The target was a helix-turn-helix domain-containing protein from Acinetobacter.

Target sequence: MANSTLNLSQRQQAVLETVIEINKEGHRPYTWQVVRRLGTKGHQITEKQCAYDLSVIIRTKGTGVFSAKLDSNPKIWIYQESMGVA

Starting binder sequence: QNDNGPPLTPYQAAKAIANFVAALRKEGFSDKEIMRRSVREIRRLLRAGRVTKIKAKGLIKFVRDMLIQLQ

All structures and changes in binding described here were predicted by computation, and none was confirmed by measurement.

In round 1, the M66W form was predicted to perform far worse against the target than the starting design, which remained the incumbent. Binder M66, in helix 3, had rested against target F66 and M83. The variant could not be placed reliably on the target, so it is only an inference that the rigid indole was too bulky for this site.

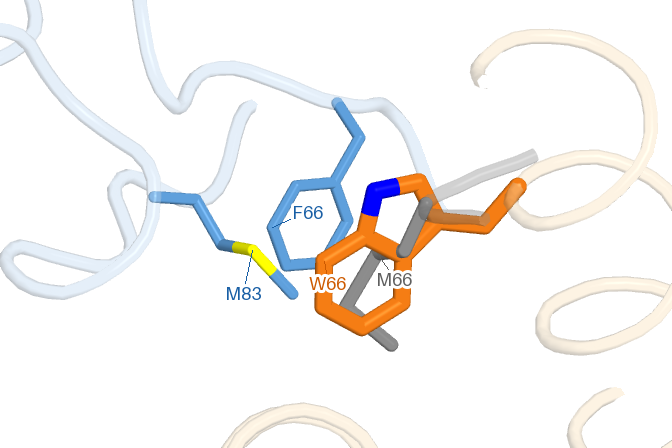
M66W beside target F66 and M83, with the old side chain in gray, the new one in orange and target residues in blue. Here and below, any dashes link polar atoms that lie close in one sampled model; the text counts only contacts that most of the models share.

With A22Q in round 2, predicted binding got worse. In helix 1, alanine had touched target Q80, whereas glutamine lay against target S82 and M83 and hydrogen-bonded to the S82 backbone. Meanwhile, binder Y11 and A14 lost target I78, and binder K15 lost its bond to the target Y79 backbone. The longer side chain may have shifted the helix.

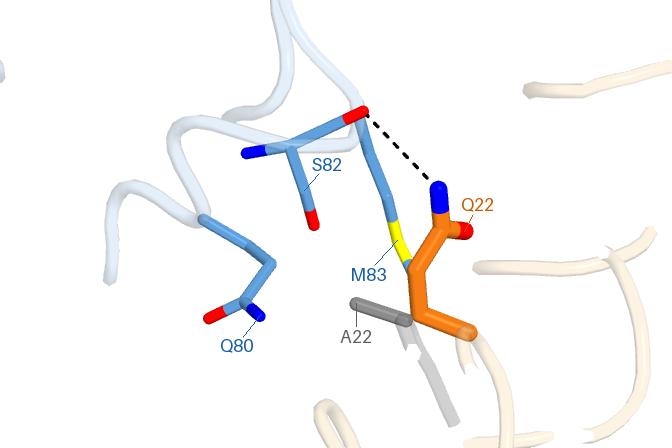
A22Q with target Q80, S82 and M83.

Given G58D in round 3, the binder was expected to bind more strongly, and this variant became the incumbent. Glycine in helix 3 had only grazed target K69 and L70. Aspartate lay against target L70 and hydrogen-bonded to the target D71 backbone. Among other shifts, binder I54 replaced K55 against target L70, and binder A22 reached target M83. A short polar side chain seemed to suit the target loop in this background.

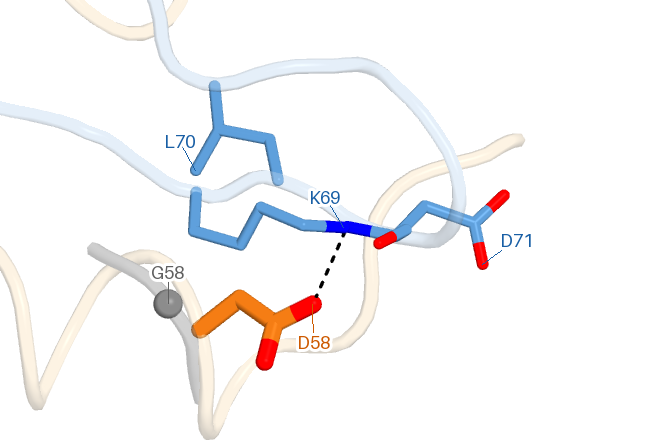
G58D with target K69, L70 and D71.

In round 4, the T9Q/M66F form was modelled as performing far worse than the incumbent. Binder T9, in a loop, had scarcely reached target R28, while binder M66 had contacted target F66. No dependable bound structure emerged. The result resembled that of M66W, suggesting that aromatic rings fit poorly at binder position 66, but the two substitutions were not tested separately.

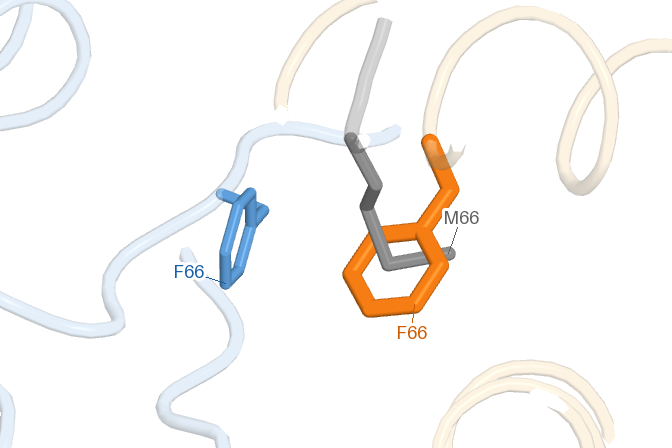
M66F with target F66.

When it came to K26Q in round 5, predicted binding stayed about where it was, and the incumbent was retained. Lysine at this helix 1 position had no consistent partner, and glutamine only brushed target S82, as might be expected at the margin of an interface.

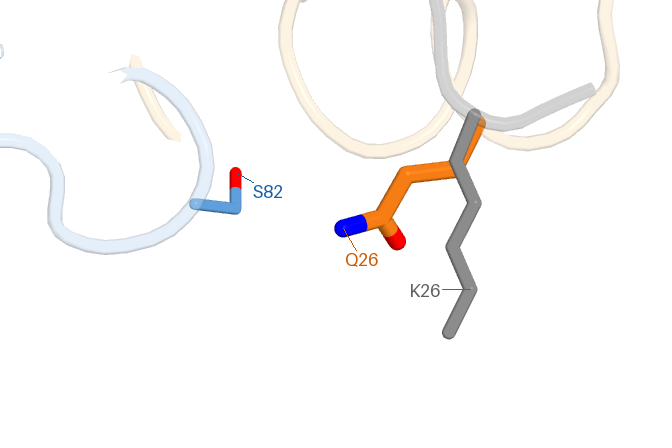
K26Q with target S82.

Edited by D58H in round 6, the binder was predicted to bind far less strongly. Histidine contacted target K69 and L70 and hydrogen-bonded to the backbone of K69 instead of D71. Binder Y11, A22 and I54 lost contact with target G26, M83 and L70, respectively. Accommodating the larger ring may have disturbed packing across the interface.

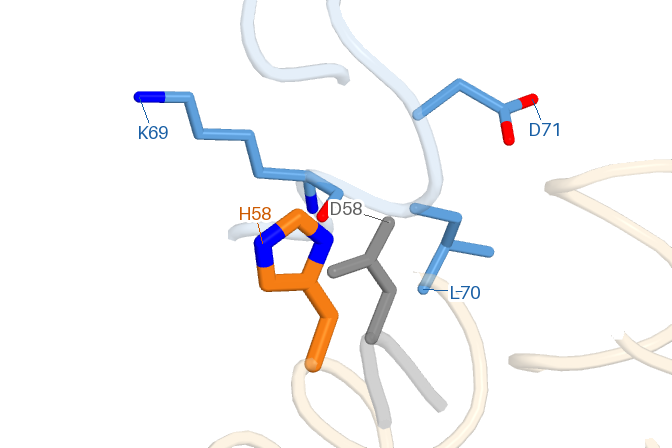
D58H with target K69, L70 and D71.

The Q71E form in round 7 was computed to perform far worse than the incumbent. The backbone of the binder's C-terminal glutamine had hydrogen-bonded to target K61, whereas glutamate hardly touched that lysine. Binder L70 also lost target F66. Although an acid near a lysine might seem attractive, no salt bridge appeared, and the added charge may have repositioned the end of the chain.

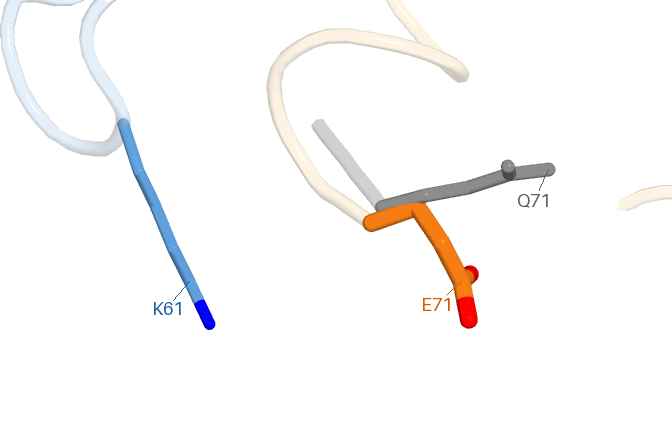
Q71E with target K61.

With L70I in round 8, modelled binding got worse. The binder's leucine, in helix 3, had spanned target F66 and M83, but isoleucine retained only M83. Binder A22 also lost target M83, and the contacts of binder Q69 rearranged. Both side chains are hydrophobic and equal in size, so the position of the branch probably mattered.

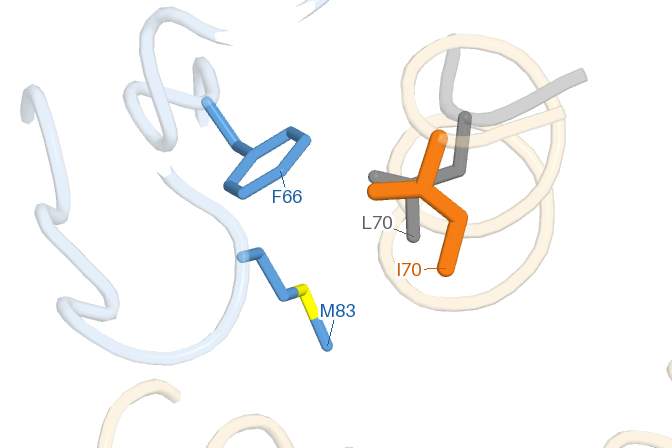
Binder L70I with target F66 and M83.

Carrying A22S in round 9, the binder was expected to bind far less strongly. Serine exchanged alanine's packing against target Q80 and M83 for a hydrogen bond to target S82. Binder Y11 also lost target G26, and binder F62 lost target S67. As with A22Q, a new hydrogen bond came with losses elsewhere, suggesting that a small nonpolar residue seated helix 1 better.

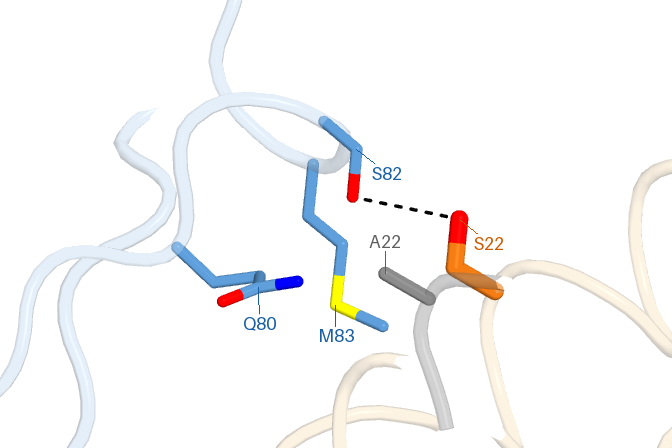
A22S with target Q80, S82 and M83.

In round 10, the L59Y form was predicted to perform far worse than the incumbent. Binder L59, in helix 3, had made a hydrophobic contact with target L70. The variant's placement was too uncertain to interpret, although the larger, more polar tyrosine may have lacked room.

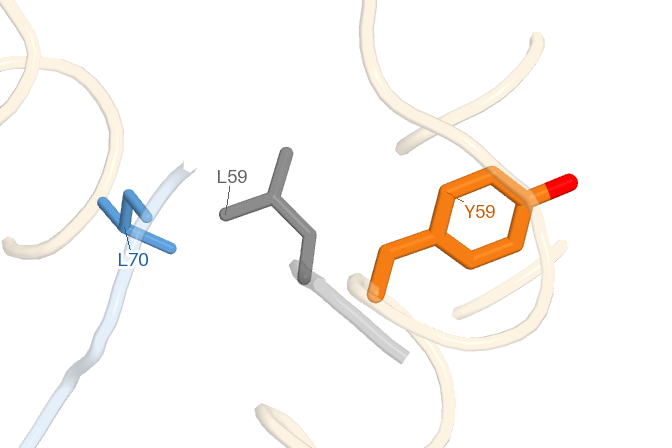
L59Y laid onto the earlier design's pose, with target L70.

With Y11F/K26Q in round 11, predicted binding got better, and both substitutions joined G58D in the incumbent. Tyrosine in helix 1 had hydrogen-bonded to the target N23 backbone. Phenylalanine packed against N23 instead and kept the ring's contacts with target G26, P29 and I78. Binder Q26 found no regular partner, and binder D58 lost its bond to target D71. Because K26Q alone had been neutral, the gain probably came from Y11F, whose ring may have suited this largely nonpolar patch better without a hydroxyl.

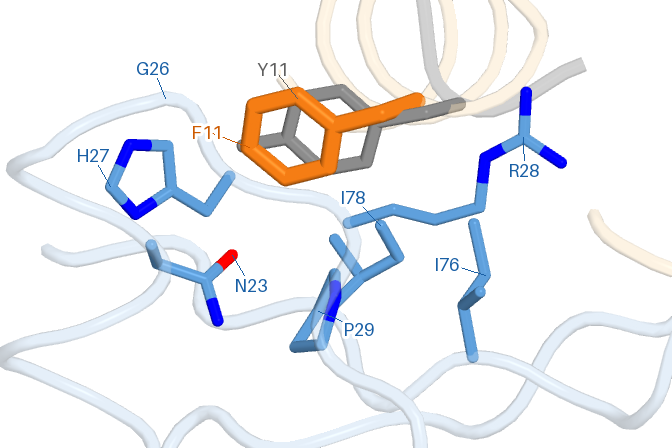
Y11F with target residues including N23, G26, P29 and I78.

Given P10W/A14I in round 12, the binder was predicted to bind far less strongly. Both positions lay in helix 1. Tryptophan kept proline's contact with target R28 and added target L70, N73 and I76, while isoleucine touched target I78 as alanine had. However, binder A18, V21 and L59 lost target Q80, M83 and L70, respectively. The added bulk may have levered other parts of the binder away, though neither substitution could be blamed alone.

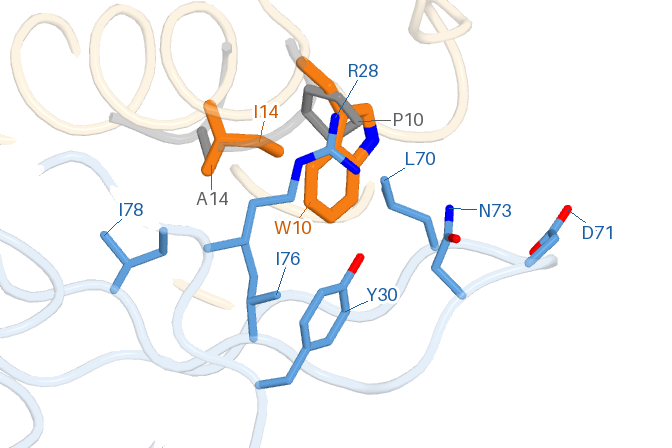
P10W/A14I with target residues including R28, L70, N73, I76 and I78.

In round 13, the P10L form was modelled as performing better than the incumbent, and replaced it. Leucine gave up proline's contact with target R28 for target L70, N73 and I76, and the bond from binder D58 to the target D71 backbone returned. An aliphatic side chain of moderate size plausibly complemented the target's leucine and isoleucine without crowding them.

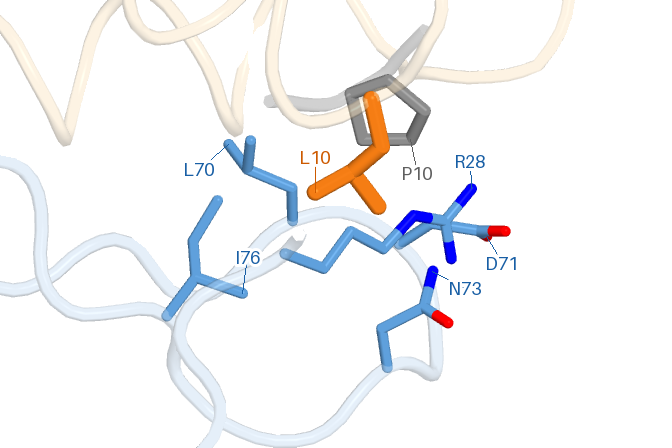
P10L with target R28, L70, D71, N73 and I76.

For L10V in round 14, predicted binding stayed roughly level, and leucine was kept. Valine contacted target R28 and L70 but not N73 or I76, and binder D58 again lost its bond to target D71. Leucine's particular contacts therefore seemed dispensable, with a smaller aliphatic residue serving about as well.

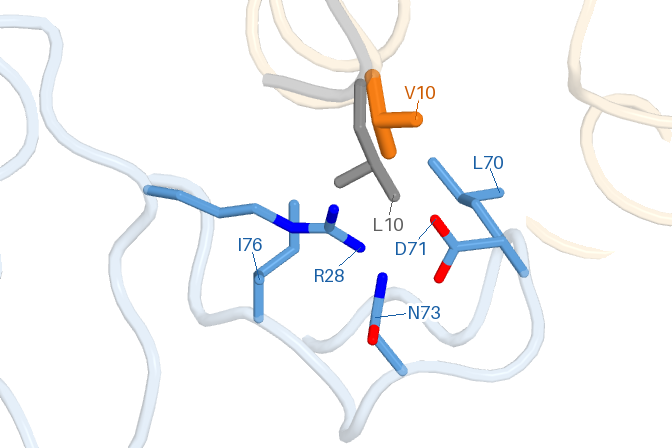
L10V with target R28, L70, D71, N73 and I76.

Edited by F11T in round 15, the binder was expected to bind less strongly. Phenylalanine had spanned target N23, G26, P29 and I78, whereas threonine reached only P29. The small polar side chain apparently could not cover the surface that the ring had occupied.

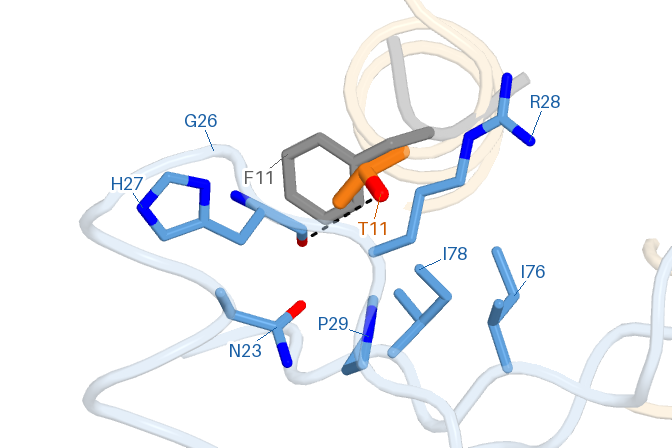
F11T with target residues including N23, G26, P29 and I78.

The Q26K form in round 16 was computed to perform on a par with the incumbent, which kept glutamine. Restoring lysine removed only a glancing contact with target S82. This agreed with round 5 and supported assigning the gain in round 11 to Y11F.

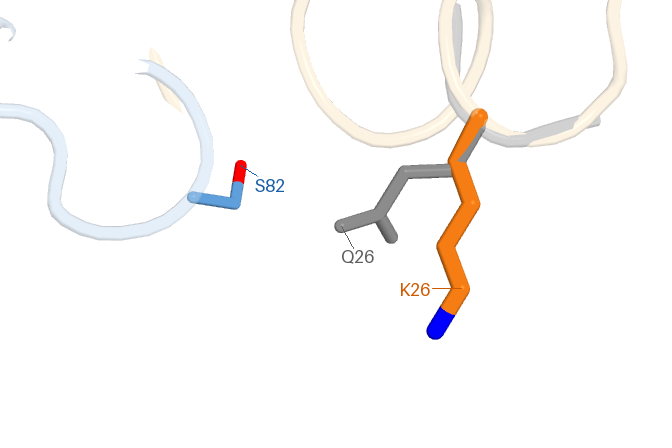
Q26K with target S82.

When it came to K15L in round 17, modelled binding was about unchanged, and lysine was retained. Binder K15, in helix 1, had hydrogen-bonded to the target Y79 backbone, while leucine only skimmed target I78 and Y79. New contacts from binder F11 to target R28 and from binder F62 to target F66 may have compensated, or the bond may have contributed little.

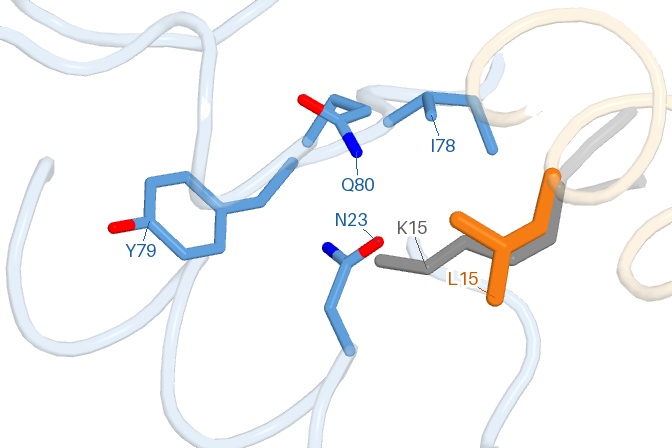
K15L with target N23, I78, Y79 and Q80.

Carrying D58G in round 18, the binder was predicted to bind about as strongly as before, and aspartate was kept. Glycine gave up the bond to the target D71 backbone and made only faint contact with target K69 and L70. However, binder I54 moved from target L70 to D71, and binder K55 formed a salt bridge with that aspartate, possibly offsetting the loss. The benefit of G58D in round 3 thus appeared to depend on the surrounding sequence.

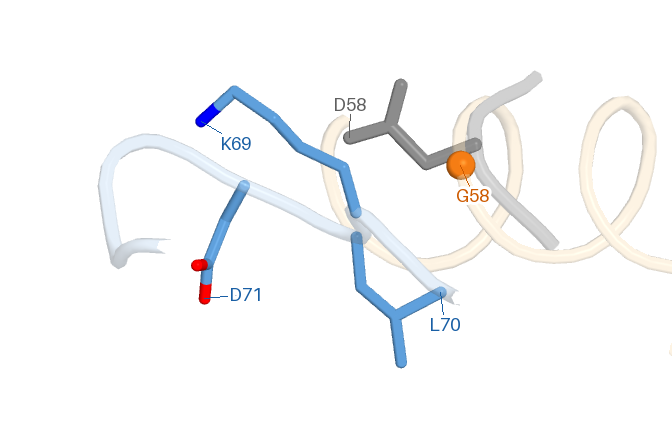
D58G with target K69, L70 and D71.

The best design overall was the incumbent from round 13, carrying P10L/Y11F/K26Q/G58D. It was predicted to bind far better than the starting design, and its interface was modelled with confidence.

Final binder sequence: QNDNGPPLTLFQAAKAIANFVAALRQEGFSDKEIMRRSVREIRRLLRAGRVTKIKAKDLIKFVRDMLIQLQ

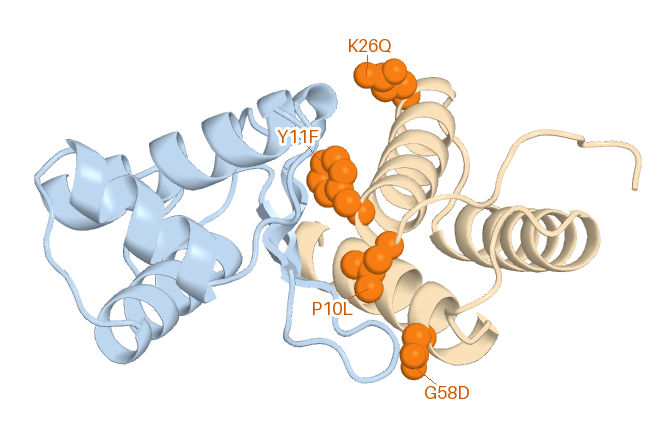
The final complex, with the target in pale blue, the binder in pale orange and side chains that differ from the start as orange spheres.

Taken together, the predictions favored a closely fitted, largely hydrophobic interface on binder helices 1 and 3. In helix 1, they favored leucine or valine at position 10 against target L70, phenylalanine at 11 against target N23, G26, P29 and I78, and alanine at 22 beside target Q80 and M83. In helix 3, they favored leucine at 59 against target L70, methionine at 66 against target F66, and leucine at 70 across target F66 and M83, followed by a terminal glutamine near target K61. Binder F62 and Q69 also contacted the target but were never varied. Binder position 58 accepted aspartate or, in the final background, glycine, while positions 15 and 26 tolerated the alternatives tried.

The predictions disfavored tyrosine at binder position 59, tryptophan at 66, histidine at 58, threonine at 11, isoleucine at 70 and glutamate at 71, as well as the pairs T9Q/M66F and P10W/A14I. They also disfavored polar residues at 22, where preserving the existing fit appeared to matter more than adding a hydrogen bond.